Engineer: The target is a polyketide cyclase from Actinomycetes, possibly one domain of it, and the binder is a nanobody.

Target sequence: MQENEVRTELVIPAPIDDVWQVLVDFGGYAHWNPVMEYVQVDDLKTKVKAAKGTPFEREFDGEITATEKYVLASQGGDPKMFFGRHRWELTEIDSGTRLVNMEAFTGPMAADVLAQTREVLVAEFDAFNQALLRLFVQA

Starting nanobody: QWQLVESGGGLVQAGGSLRLSCTASGFTGRIDVMGWYRQTAGNEREWVAFIRYDRVTRYADSVKGRFTISRDNAKNTVYLQMNSLKPEDTAVYYCAAIEYIGKPESWGQGTPVTVSS

Here is the predicted structure of the unmutated complex.
């Protein structure tokens, strides 16, 4: 294992500010997002429901660490076991907005958890990205 | 949520052996990684050993060759066979388990191990 990171990307044919407004509208995730939603947001502290619709669906606590300049970042977990730093980055390009959706993991168990769960995480990140895209590609 | 129940600690002479076990309950899927940490007074918990669902194992350098970790996936139980025990192995041993993506994590109550010289 050369890195403890999951990274996906996608192009959304929409202006960057339109995509950004959806991404930071935490209360709205439940309407469009098939894999996660924010159950509670209190300042920068969050309670997140993840793995929706699967046997692994669960809530966990998180912390928002950035919401500016087209970067949304959050983190959570236990640094002594397994800790994640998640980022969504938007970049303006000629054909619309490029989304990078990635998470880096640290802690003594990180590499071995990823060895067993990477494909599931990639699928969940891709489902997030596609759901966001669908909001902009319909008539 | 999760309950982690450790057992098997106690007092043992240097050079002796103990077997720890920990059973996890209250989870909804398979437990991807199970393992053991230990803590001595005045120090942070340190990683000892863990084992993946597919039986790949990892050990801290201080215990390699003396400790063996194993698991029973049907019972969601992890075992730590501790041989050739040394006084520096004296600690409270904590079970840890990670279901999906390491969230949520839990510690058991700990099982004390004392190795006398």
């Amino acid at each position: 294992m050369q890195e403890n990171e999951v990274r996906t990307e996608l192009v959304i044919p929409a202006p960057i500010d339109d995509v950004w407004q959806v991404l930071v509208d935490f209360g709205g995730y439940a309407h469009w997002n098939p894999v996660m939603e924010y159950v509670q947001v209190d300042d920068l502290k969050t309670k997140v429901k993840a793995a929706k619709g699967t046997p692994f669906e669960r809530e966990f606590d998180g912390e928002i660490t950035a919401t500016e300049k087209y970067v949304l970042a959050s983190q959570g977990g236990d640094p002594k076991m397994f800790f994640g730093r998640h980022r969504w980055e938007l970049t303006e390009i000629d054909s619309g907005t490029r989304l990078v959706n990635m998470e880096a993991f640290t802690g003594p168990m990180a590499a071995d958890v990823l060895a067993q769960t990477r494909e599931v995480l990639v699928a969940e990140f891709d489902a997030f990205n596609q759901a966001l895209l669908r909001l902009f590609v319909q008539a | 949520q999760w309950q982690l129940v450790e057992s098997g600690g106690g007092l043992v002479q240097a050079g002796g052996s103990l077997r720890l076990s920990c059973t996890a309950s209250g989870f909804t899927g398979r437990i991807d990684v199970m393992g053991w940490y230990r803590q001595t007074a005045g120090n942070e918990r340190e990683w000892v050993a863990f084992i993946r669902y597919d039986r790949v194992t990892r050990y801290a350098d201080s215990v390699k060759g003396r400790f063996t970790i194993s698991r029973d996936n049907a019972k969601n139980t992890v075992y730590l066979q501790m041989n050739s025990l040394k006084p520096e192995d004296t600690a409270v041993y904590y079970c840890a388990a990670i279901e999906y993506i390491g969230k949520p994590e839990s510690w058991g109550q700990g099982t004390p191990v004392t190795v006398s010289s």

Where do they meet?

Analyst: The site combines a helical stretch of the target, including M109, D112, V113 and Q116, a loop carrying K80, M81 and F82, and the area around F56 and R58. All structures and changes in binding here are predictions, not measurements. Numbering runs sequentially along each chain, without an antibody scheme, and each trial is compared with the parent, the best design so far.

Engineer: What does I101G do in the binder's CDR3?

Analyst: Predicted affinity rises, and this variant becomes the parent. Isoleucine packs against target L121, whereas glycine only grazes R58, T117 and L121. Elsewhere, binder Y37 gains contact with target M81, while binder T28 and V33 lose contacts. That exchange hardly explains the gain; glycine may relieve crowding or let the loop bend more easily.

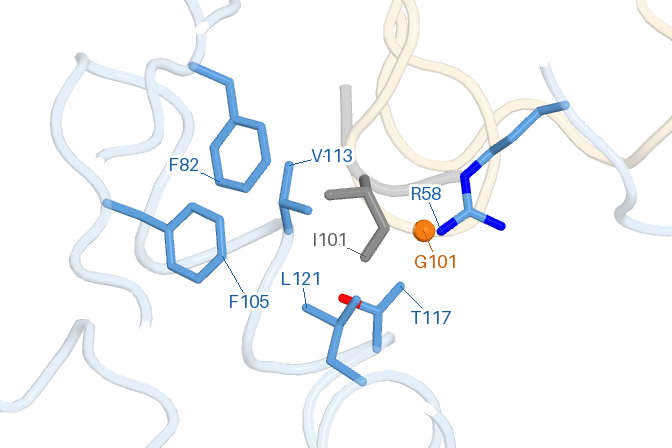
I101G is shown with the old side chain in gray, the new residue in orange and target residues, including R58, T117 and L121, in blue. Each close-up shows one of several predicted models, with close polar atoms joined by dashes; the text counts only contacts that most of the models share.

Engineer: And G102D, next door?

Analyst: The predicted effect is strongly negative. Glycine sits lightly against target F82 and V113. Aspartate forms a salt bridge with target R58, but binder Y37 and F50 lose packing. The new charge pair apparently cannot repay the cost of fitting a side chain here.

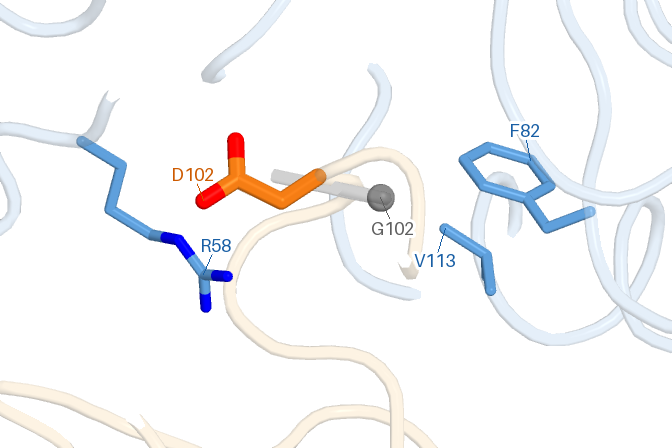
G102D is shown with target R58, F82 and V113.

Engineer: What about S106H, at the end of CDR3?

Analyst: Predicted affinity is about level, so the parent stays. Serine and histidine both merely brush target M81, suggesting a peripheral position. Added packing between binder W47 and target P108 brings no clear benefit.

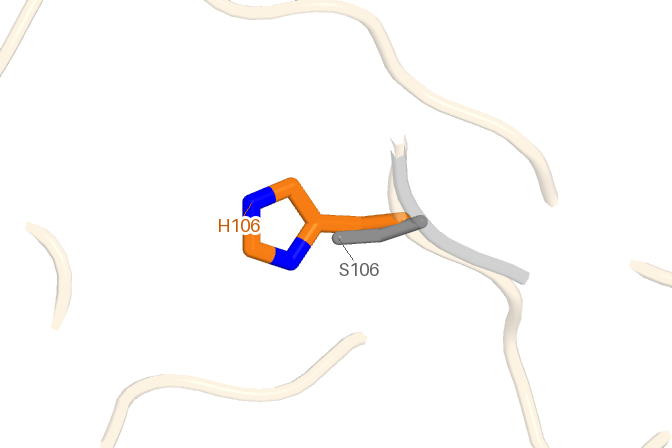
S106H is shown, with no target residue close enough to draw.

Engineer: Back at position 101, how does G101D fare?

Analyst: Predicted affinity falls sharply. Glycine lies near target R58, T117 and L121, but the aspartate variant has no reliable placement on the target. Partly burying a charge beside the leucine may be costly, even with an arginine nearby.

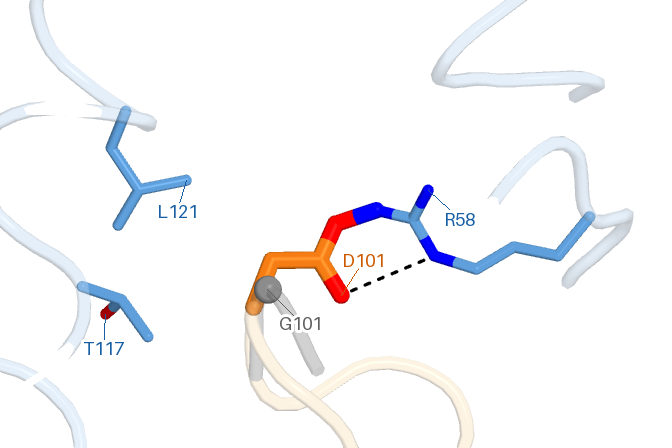
G101D is shown with target R58, T117 and L121.

Engineer: What happens with Y53R in CDR2?

Analyst: The predicted effect is negative. Both residues hydrogen-bond to target Q116 through their backbone, so the contacts don't explain it. Tyrosine might help support the loop's shape.

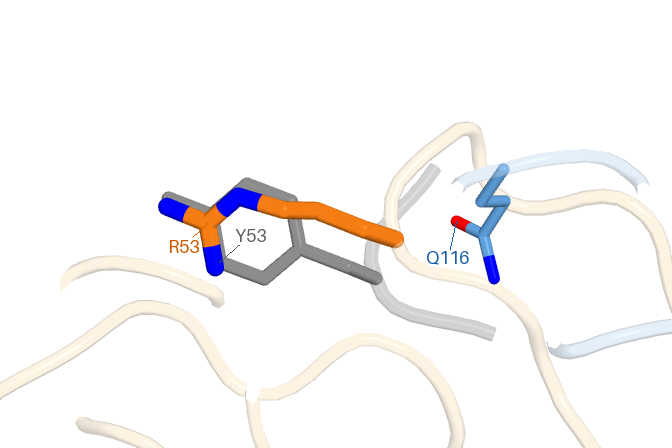
Y53R is shown beside target Q116.

Engineer: And R58L, at the binder's own R58?

Analyst: Predicted affinity falls a long way. This CDR2 arginine packs against target D112 and forms a salt bridge with it. Leucine cannot pair with that acid, and the modelled complex becomes uncertain, suggesting that the charge pair matters.

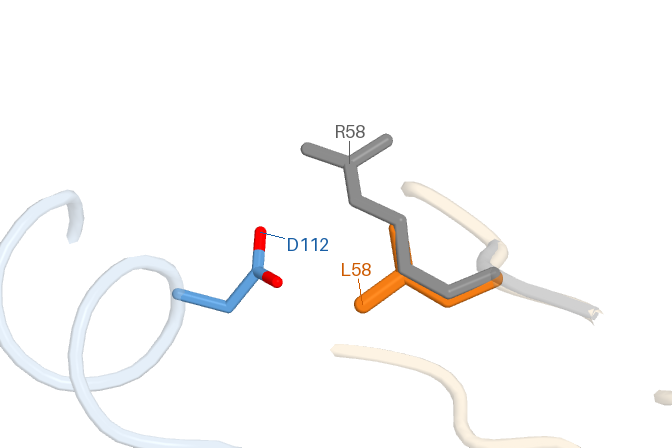
Binder R58L, laid onto the parent's pose, is shown with target D112.

Engineer: How does I98Y do in CDR3?

Analyst: It has a large negative predicted effect. Isoleucine nestles among target M81, F82, M109 and V113, a hydrophobic patch. With tyrosine, no dependable arrangement emerges. Its long, rigid ring and polar hydroxyl probably fit poorly in a space suited to a compact aliphatic side chain.

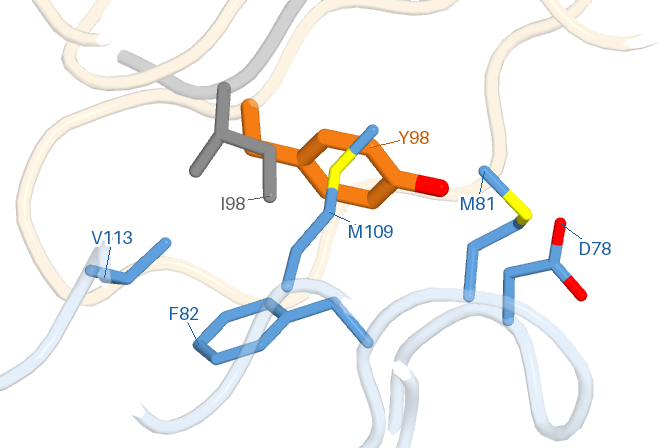
I98Y is shown with target D78, M81, F82, M109 and V113.

Engineer: What about V33S in CDR1?

Analyst: Predicted affinity falls steeply. Valine rests on target M109 and V113, part of the same patch, while the serine variant cannot be placed with confidence. A smaller, polar side chain would likely cover that greasy surface poorly.

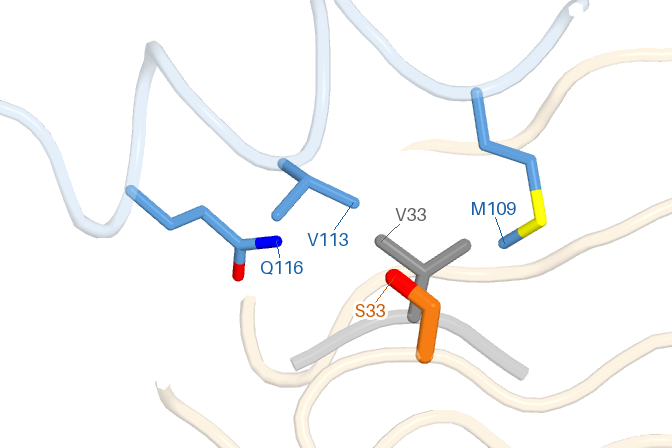
V33S is shown with target M109, V113 and Q116.

Engineer: And D54S in CDR2?

Analyst: On this parent, the predicted effect is strongly negative. Aspartate bonds to target Q116 through its backbone, and with serine the binder's position is uncertain. Serine has the same backbone, so that contact alone cannot explain the drop.

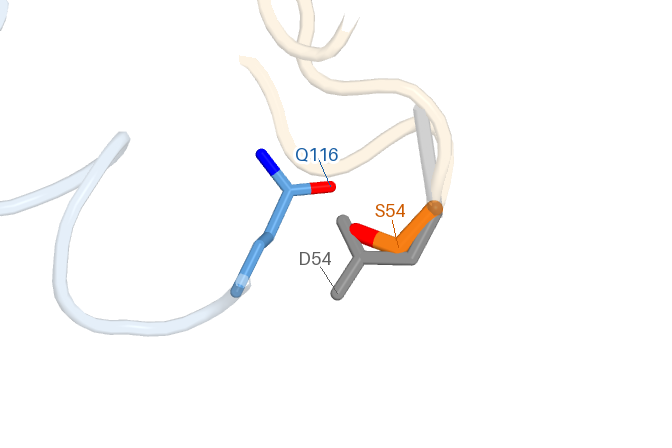
D54S, laid onto the parent's pose, is shown with target Q116.

Engineer: What does the G102E trial give?

Analyst: A large fall in predicted affinity. Glutamate trades glycine's faint contacts for packing on target R58, without a salt bridge, while binder Y37, F50 and E105 lose packing. Both acids fare badly here, which may reflect a need for glycine's size or flexibility, or an intolerance of negative charge.

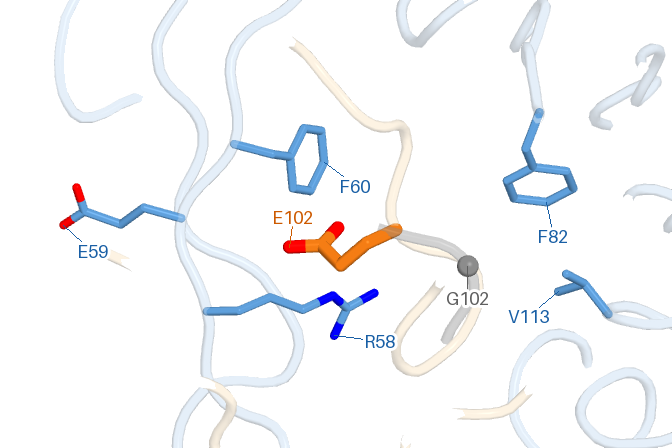
G102E is shown with target R58, E59, F60, F82 and V113.

Engineer: How about D32N in CDR1?

Analyst: The predicted effect is positive, and the mutation joins I101G in the parent. Aspartate offers only a backbone hydrogen bond to target Q116. Asparagine keeps it, packs against V113 and Q116, and adds hydrogen bonds to Q116 and the backbone of V113. Its amide can donate hydrogen bonds where a carboxylate cannot, which plausibly explains the gain at nearly the same size.

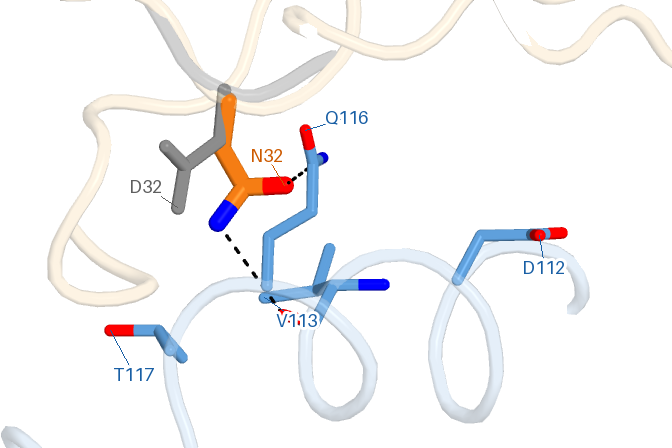
D32N is shown with target D112, V113, Q116 and T117.

Engineer: And P104N in CDR3?

Analyst: Predicted affinity rises, so this is carried forward too. Proline skims target E59 and F60, and asparagine skims only E59. The larger changes lie nearby: binder E99 now packs on target R58 and binder G102 bonds to it through the backbone, although binder I98 loses contact with target M81 and M109. Removing proline's constraint may let the loop settle differently.

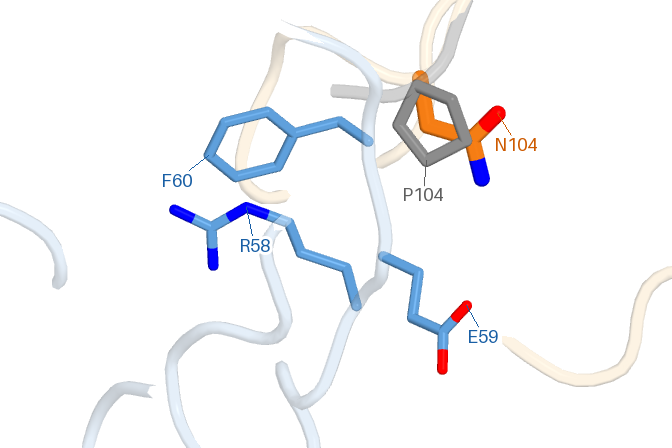
P104N is shown with target R58, E59 and F60.

Engineer: What does G101Y do on that parent?

Analyst: Predicted affinity falls. Tyrosine touches more of the target than glycine, packing on F56, R58 and V120, but binder Y100 and G102 lose their backbone hydrogen bonds to target T117 and R58, respectively. Glycine outranks isoleucine, aspartate and tyrosine here, so loop geometry seems to matter more than side-chain packing.

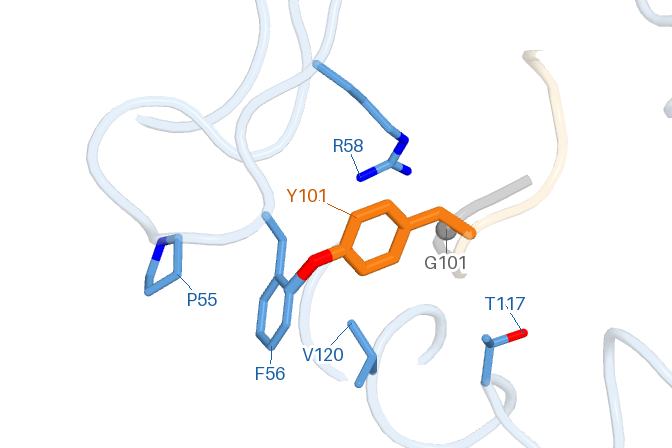
G101Y is shown with target P55, F56, R58, T117 and V120.

Engineer: What about D54S, now that the parent carries D32N and P104N?

Analyst: The predicted effect is neutral, and the parent keeps aspartate. Serine retains the backbone bond to target Q116, with mixed gains and losses elsewhere. A mutation's cost can thus depend on its background. Perhaps the interface is now more tolerant, though neither intervening mutation can be singled out.

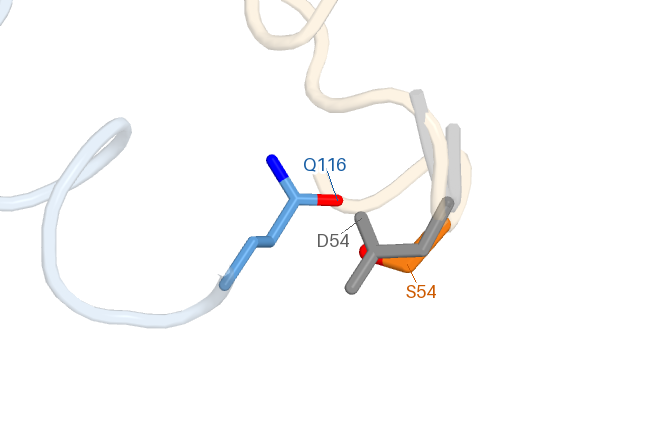
D54S is shown beside target Q116.

Engineer: How does R52Y fare in CDR2?

Analyst: Predicted affinity falls heavily. Arginine lies against target D112 and Q116 and forms a salt bridge with D112, whereas tyrosine yields no trustworthy complex. Together with binder R58L, this suggests that D112 favors positive partners at both positions.

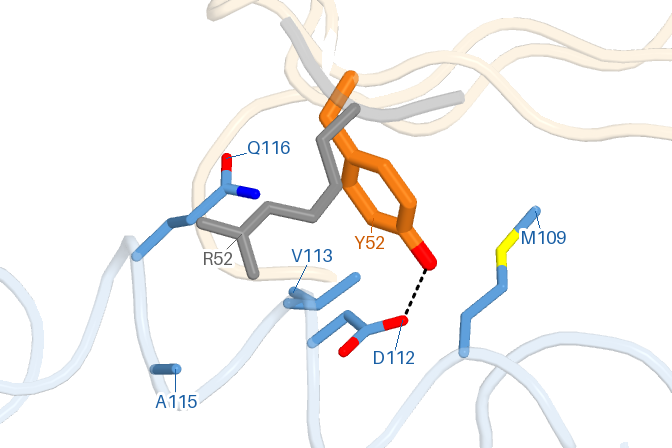
R52Y is shown with target M109, D112, V113, A115 and Q116.

Engineer: And N32H?

Analyst: The predicted effect is markedly negative, a large loss. Histidine keeps the backbone bond to target Q116 and packs on Q116 and T117, but gives up asparagine's side-chain hydrogen bonds and its packing on V113. Binder D54 also loses its bond to Q116. The ring probably cannot reproduce the amide's geometry.

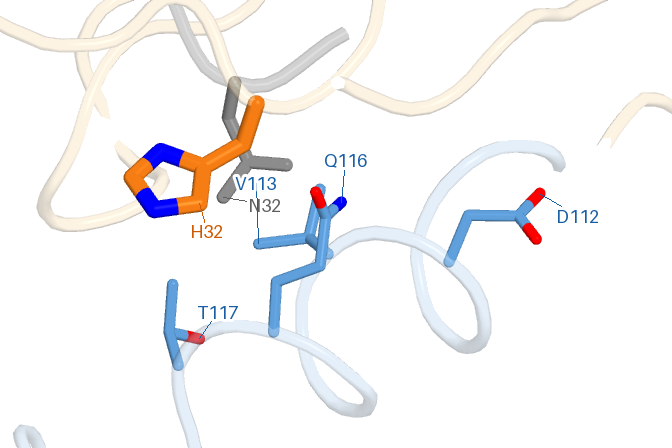
N32H is shown with target D112, V113, Q116 and T117.

Engineer: What happens with Y100F in CDR3?

Analyst: Predicted affinity is essentially unchanged, so tyrosine stays. Phenylalanine preserves the packing on target F56, Q116 and T117 and the backbone bond to T117. The hydroxyl's bond to the Q116 backbone disappears, as does binder E99's salt bridge with target R58, so neither appears essential.

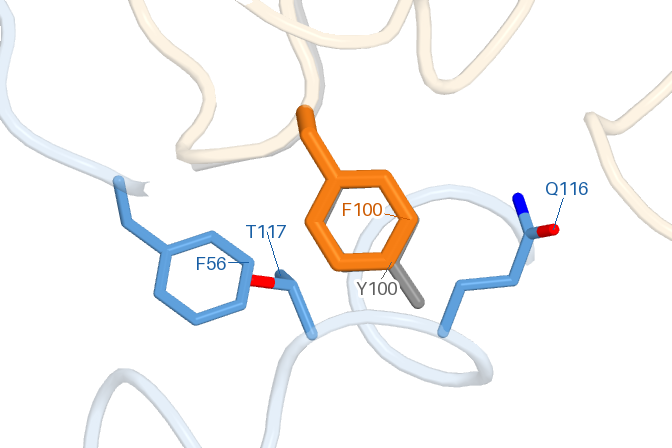
Y100F is shown with target F56, Q116 and T117.

Engineer: Which design comes out best overall?

Analyst: The one carrying D32N, I101G and P104N. Its predicted affinity is far above the start's, and its interface is modelled with confidence.

Final sequence: QWQLVESGGGLVQAGGSLRLSCTASGFTGRINVMGWYRQTAGNEREWVAFIRYDRVTRYADSVKGRFTISRDNAKNTVYLQMNSLKPEDTAVYYCAAIEYGGKNESWGQGTPVTVSS

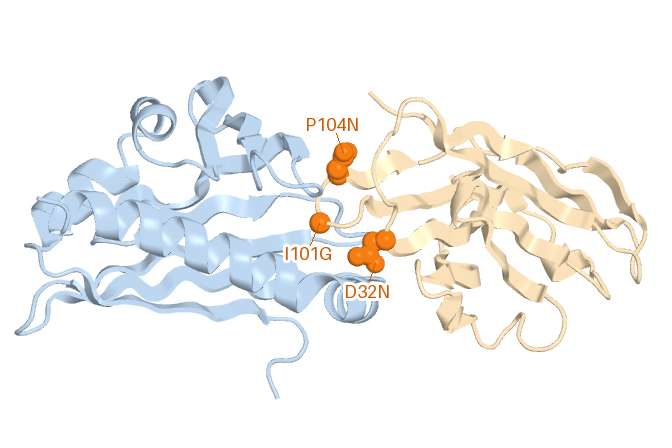
The final complex is shown with the target in pale blue, the binder in pale orange and side chains that differ from the start as orange spheres.

Engineer: So what does this target want from a binder?

Analyst: Along the target's helix, the predictions favor arginines at binder positions 52 and 58 to pair with D112, and asparagine at 32 to hydrogen-bond with V113 and Q116. The neighboring hydrophobic patch suits the binder's compact, nonpolar V33 and I98. Framework Y37 and W107 cover target K80 and M81, though no trial varies them.

In CDR3, the predictions favor an aromatic ring at 100, glycines at 101 and 102, and asparagine over proline at 104. They argue against acids at 101 or 102, bulk at 101, tyrosine at 98, serine at 33, histidine at 32, arginine at 53, and giving up either arginine that faces target D112. Extra side-chain contacts are no guarantee of a predicted gain, especially when neighboring packing or backbone hydrogen bonds are lost in exchange.